# Substitutions in a minibinder against a Haloarchaeobius regulator

A helical tyrosine, surrounded by binder side chains, was the landmark of the binding site on the target, a predicted transcriptional regulator from Haloarchaeobius. Target and binder were modelled together, so every structure and binding outcome here is a prediction rather than a measurement.

Target sequence: MASQRDADGEPFRVRLESADEFYQRIDGGTADALSVRSEAELARLFAPANVRLLRELGSDEPTTVADLAGVLDRDEDEIADALNVLERFGLVRVDPDENGRVERAAVRYDSVEISIPLE

Starting 64-residue minibinder: SIPPRARRALRRIAELLGSNSFLALIAARSLRLHAEDVEDPDDREELRREIEELEREIDRALRR

Predicted structure:
Amino acid sequence: MASQRDADGEPFRVRLESADEFYQRIDGGTADALSVRSEAELARLFAPANVRLLRELGSDEPTTVADLAGVLDRDEDEIADALNVLERFGLVRVDPDENGRVERAAVRYDSVEISIPLE
Amino acid sequence: SIPPRARRALRRIAELLGSNSFLALIAARSLRLHAEDVEDPDDREELRREIEELEREIDRALRR
Repeated sequence: MASQRDADGEPFRVRLESADEFYQRIDGGTADALSVRSEAELARLFAPANVRLLRELGSDEPTTVADLAGVLDRDEDEIADALNVLERFGLVRVDPDENGRVERAAVRYDSVEISIPLE
Repeated sequence: SIPPRARRALRRIAELLGSNSFLALIAARSLRLHAEDVEDPDDREELRREIEELEREIDRALRR
């Protein structure tokens, strides 16, 4: 029950894999990393704008979309869209305003580790 | 129908939810990405719906 709270300090792990590799790992009981199927998906998820966004976010205290837009010189709508994508992949948590729009966000992890098998 | 390996993955993730909800979330997100490799559009959409249902169960478990 409390095991999630005990796993602090673990990085968000991402692994570039084929479908065959992913399904073999799941059948074998290993699920320790987000499995992306293509270089294009990896590049979109960790495009420079997204990496800069992640690095501006705090893990303890959520950062507002307005503050992020100001610091990064980006539109608030663009920031909110990016945060929704990152939330779908489990990298961030978001807090909505009264209308359901993203108002604040924070990272769920202290670091990201990307594994690209070369063999 | 949903490819057998994808059906097995759904089952494995549901089992994982019982022991580690966060790993189940990561596995479900991974399956969603790999579901795009299913060629038949009807099968792909059915799999997406199954993943969405599983993700809702995981979200509930994570929020306690």

Binder helix 1 lay against that tyrosine, target Y23, and formed salt bridges with target D20 and D27. Helix 2 covered target F22, the stretch from A33 to R37, and R88 and F89. Each mutant was made from, and compared with, the best design so far.

## 1. R64M

R64M left predicted affinity about the same and was not kept. Neither side chain made steady contact with the target from the binder's C-terminus.

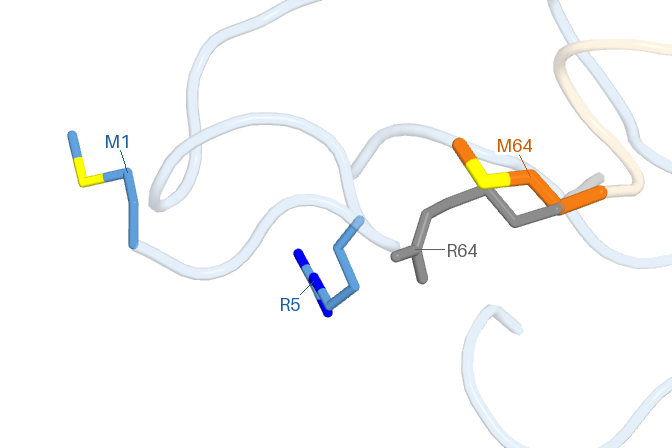
R64M with target M1 and R5; close-ups show the old side chain in gray, the new in orange and target residues in blue. In every panel, a dashed line is a polar contact in that particular model; only those that persist from model to model count as bonds in the text.

## 2. R5L + A6Y + R64W

With R5L + A6Y + R64W, the modelled interface deteriorated sharply. Binder R5 had paired with target D20 and, like A6, rested against target Y23. The mutant could not be placed reliably, so lost charge pairing and crowding were only possible explanations.

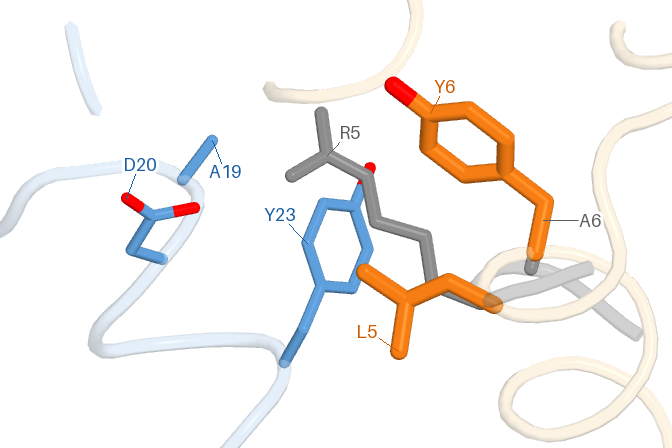
R5L + A6Y with target A19, D20 and Y23.

## 3. F22Y

Predicted affinity rose with F22Y, which became the best design so far. The helix 2 phenylalanine had leaned on target Y109, whereas tyrosine lay against target R108 and hydrogen-bonded to it. The added hydroxyl probably suited this polar loop residue.

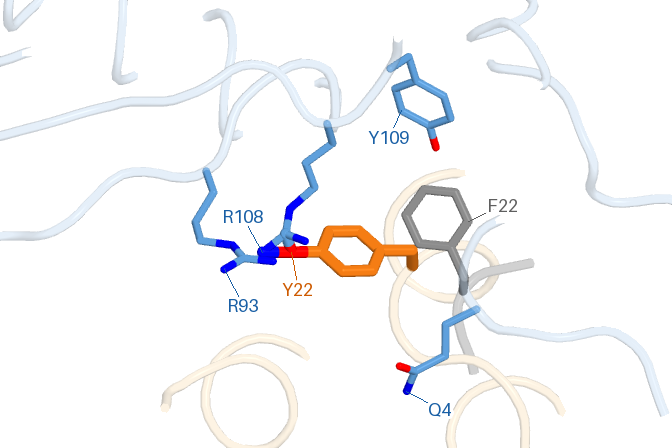
F22Y with target R108 and Y109.

## 4. R5K + A27R

R5K + A27R made little predicted difference and was set aside. Lysine preserved the salt bridge to target D20, and binder R27 hydrogen-bonded to the target backbone at G29 and A31. Binder Y22 and I26 lost packing, however, which may have offset those bonds.

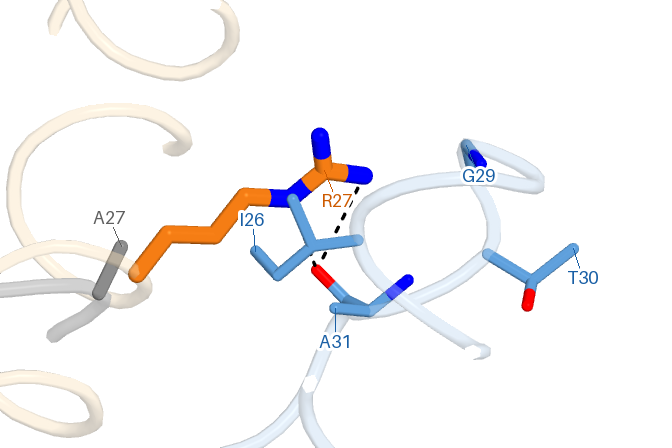
A27R with target I26, G29, T30 and A31.

## 5. A6R

A6R was predicted to destabilize the complex greatly. Arginine kept alanine's contact with target Y23 and added a hydrogen bond, while binder Y22 lost its packing against target R108. These changes hardly explained so large a loss, though a long, charged side chain may fit poorly here.

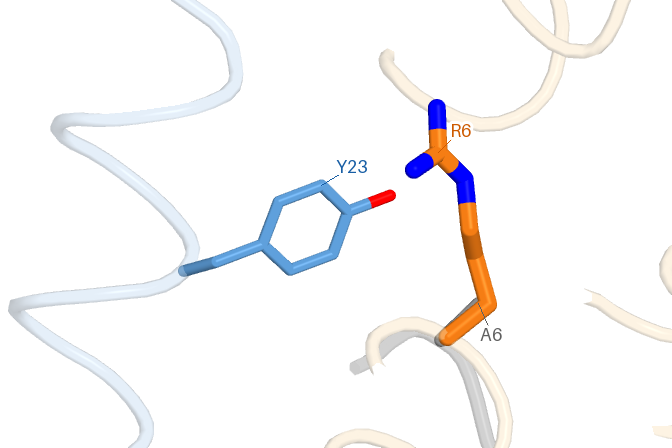
A6R with target Y23.

## 6. R5W

Predicted affinity fell steeply with R5W. Tryptophan touched target A19 instead of D20 and Y23. Binder A6 and A9 also left Y23, and binder R8 lost its salt bridge to target D27, suggesting that the bulky ring displaced helix 1.

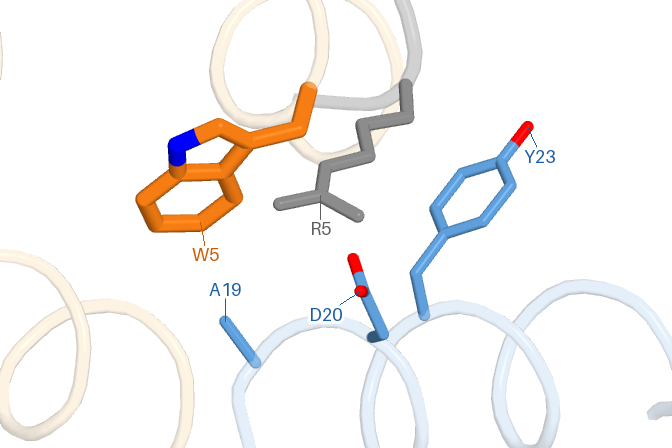
R5W with target A19, D20 and Y23.

## 7. L16F + Y22W

The modelled interface deteriorated with L16F + Y22W. Binder F16 reached target G29, and W22 still lay against target R108 but lacked tyrosine's hydrogen bond. That loss may have contributed, although neither substitution was tested alone.

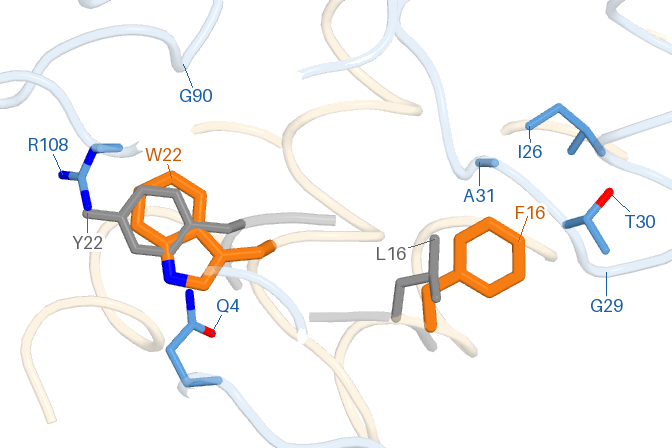
L16F + Y22W with target G29, A31, G90 and R108.

## 8. N20Q

N20Q lowered predicted affinity. Neither amide held a steady target contact from this binder loop, but binder I26 lost target F12 and binder H34 lost target A19. The effect was presumably indirect, perhaps through the placement of helix 2.

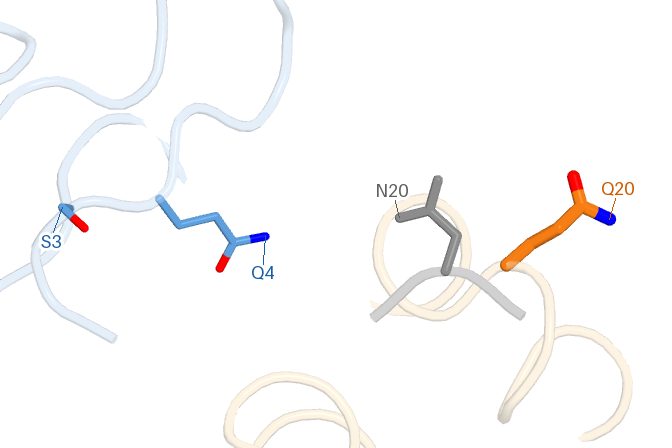
N20Q with target S3 and Q4.

## 9. Y22A + H34L + R64I

Y22A + H34L + R64I was predicted to destabilize the complex. Alanine gave up target R108, leucine kept target A19, F22 and R37 but lost S35, and position 64 stayed out of contact. Either loss could have mattered.

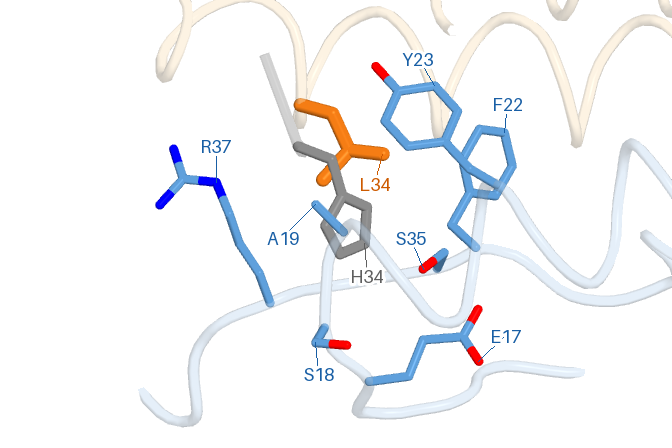
H34L with target A19, F22, S35 and R37.

## 10. A6P + L23K + R63H

Predicted affinity held steady with A6P + L23K + R63H, which was not kept. Proline sat against target Y23 as alanine had, lysine made firmer contact with target A31, and position 63 remained free. Packing lost by binder Y22 and I26 may have cancelled any gain.

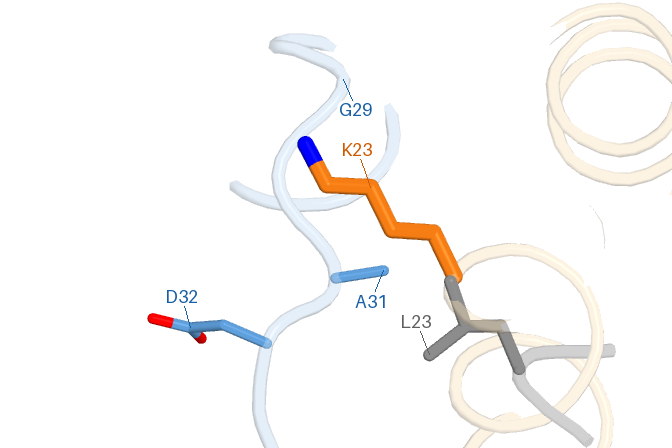
L23K with target G29, A31 and D32.

## 11. R5A + E36P + R64Q

With R5A + E36P + R64Q, predicted affinity fell. Alanine retained target Y23 but could not pair with D20. Proline loosened the contact with target R37 and may have strained helix 2, while position 64 remained free. Their effects could not be separated.

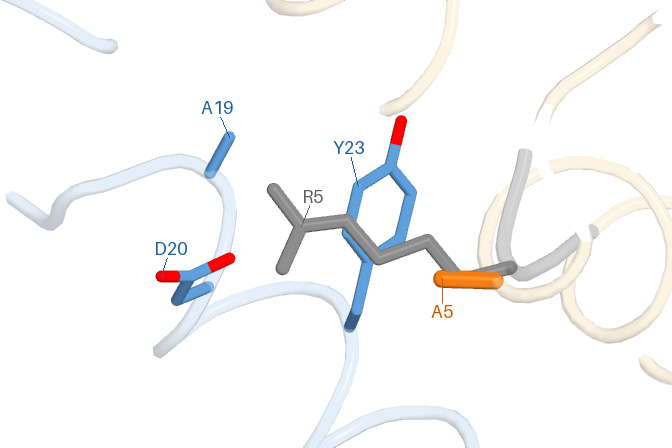
R5A with target A19, D20 and Y23.

## 12. S30Y

S30Y caused a severe deterioration of the modelled interface. Serine had nestled against target F22 and S35, hydrogen-bonding to the S35 backbone. The mutant gave no dependable binding geometry, probably because this tight spot could not hold an aromatic ring.

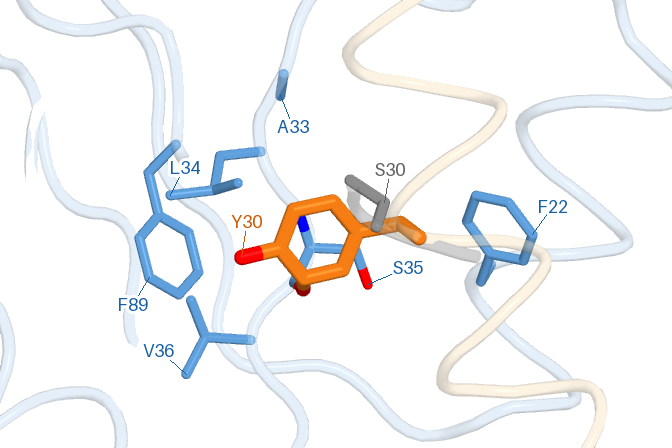
S30Y with target F22, L34, S35 and V36.

## 13. A6K + R8N

A6K + R8N was predicted to destabilize the complex strongly. Lysine hydrogen-bonded to target Y23, as arginine had, again suggesting that this bond could not rescue a long cation at position 6. Asparagine reduced the salt bridge with target D27 to a hydrogen bond, and binder D37 lost its pairing with target R37; both may have contributed.

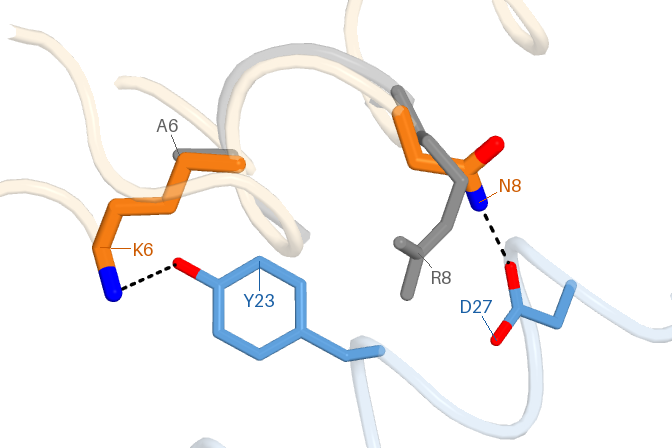
A6K + R8N with target Y23 and D27.

## 14. A6P + L25K + E52S

The modelled interface improved with A6P + L25K + E52S, and all three were carried forward. Binder L25 had only grazed target E87, R88 and G90, whereas lysine packed against them and formed a salt bridge with E87. Proline kept target Y23 and position 52 made no steady contact, so lysine was the likeliest contributor, though it was never isolated.

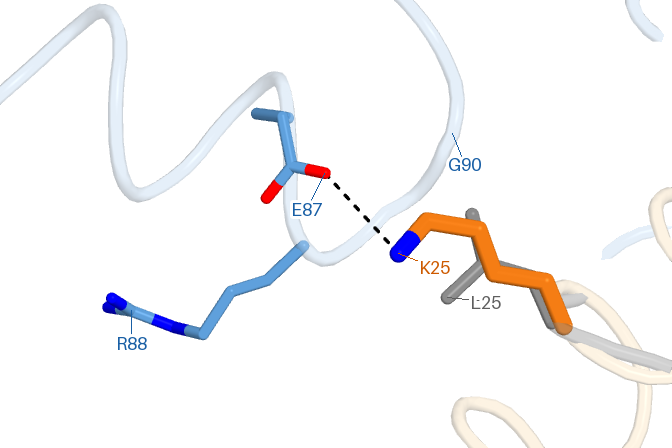
L25K with target E87, R88 and G90.

## 15. R29M + D37E

R29M + D37E raised predicted affinity and became the best design so far. Methionine kept arginine's packing against target L34, R88 and F89 without its positive charge, plausibly easing repulsion from R88. Binder E55 now paired with R88, although binder R32 also came close to it. Binder E37 lost aspartate's salt bridge to target R37, and each substitution's share remained unknown.

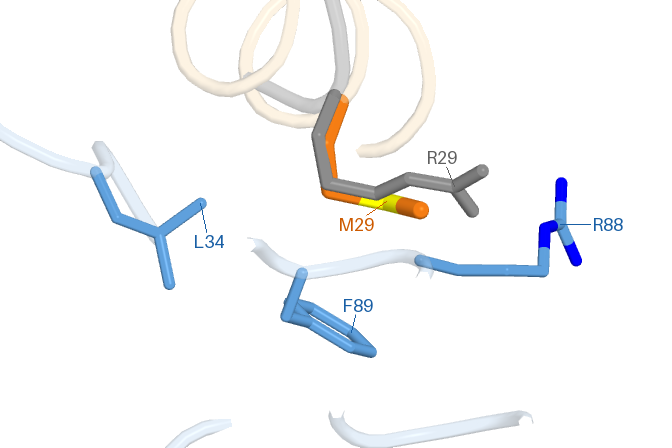
R29M with target L34, R88 and F89.

## 16. H34M + R64H

H34M + R64H left predicted affinity essentially unchanged and was not adopted. Methionine kept histidine's packing and added target V36, but lost the hydrogen bond to target S35, perhaps an even trade. Binder E55 also lost its pairing with target R88, and position 64 stayed free.

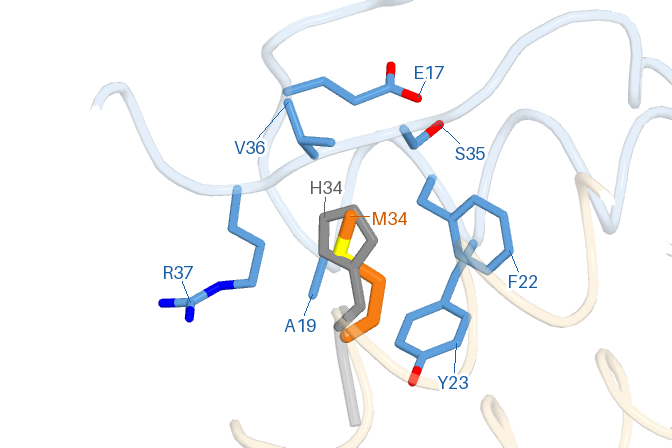
H34M with target F22, S35, V36 and R37.

## 17. R12I + L23K

The modelled interface neither improved nor deteriorated appreciably with R12I + L23K, which was not kept. Isoleucine lay against target I26 as arginine had, suggesting that this contact needed no charge. Lysine, like leucine, only brushed target A31 and D32.

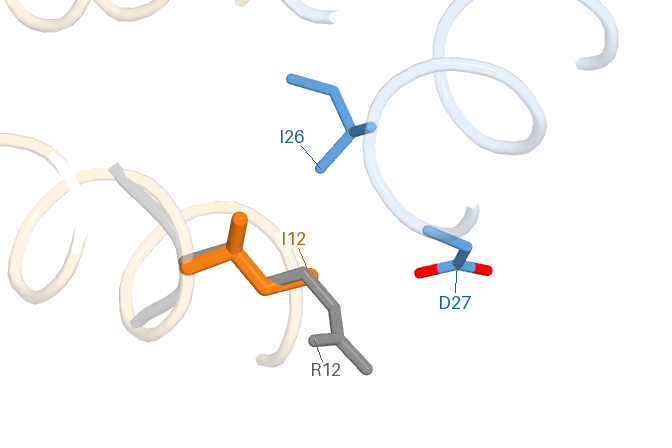
R12I with target I26 and D27.

## 18. R5F + P6V

Predicted affinity fell with R5F + P6V. Both new residues touched target Y23, but arginine's salt bridge and backbone hydrogen bond to target D20 were gone. That loss was a likely cause, although valine may have played a part.

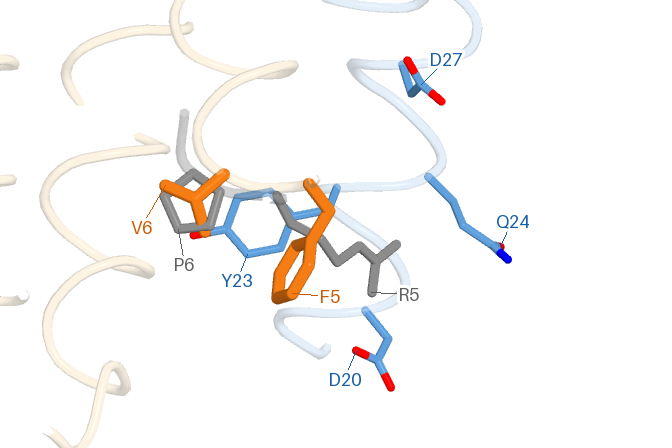
R5F + P6V with target D20, Y23, Q24 and D27.

## The resulting design and the target's preferences

The best design overall was mutant 15, carrying A6P + F22Y + L25K + R29M + D37E + E52S. Its interface was modelled with confidence, and its predicted binding was far better than that of the starting design.

Final sequence: SIPPRPRRALRRIAELLGSNSYLAKIAAMSLRLHAEEVEDPDDREELRREISELEREIDRALRR

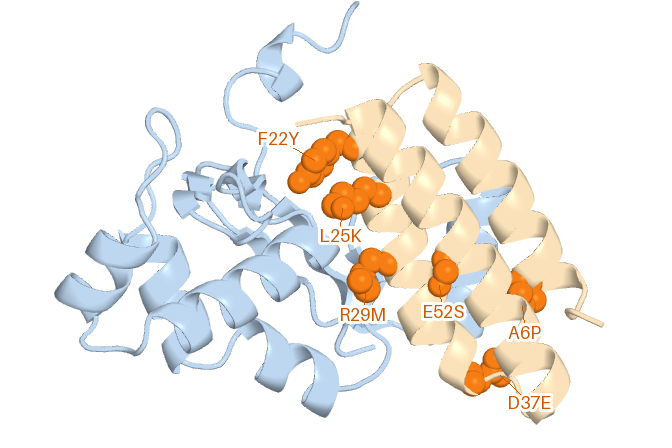
The final complex, with the target in pale blue, the binder in pale orange and side chains that differ from the start as orange spheres.

On binder helix 1, the predictions favored arginine or lysine at position 5 for target D20, and compact alanine or proline at position 6 against target Y23. The best design also retained R8 for target D27 and A9 beside Y23.

On helix 2, they favored tyrosine at 22 for target R108 and a small serine at 30 against the target strand. With less certainty, they favored lysine at 25 for target E87 and uncharged methionine at 29 beside target R88. Binder I26, L31 and L33 supplied hydrophobic packing but were never varied, and position 34 accepted histidine or methionine.

The predictions argued against uncharged residues at binder position 5, long or bulky ones at 6, an aromatic ring at 30 and glutamine at loop position 20. A new hydrogen bond did not by itself ensure a better modelled interface.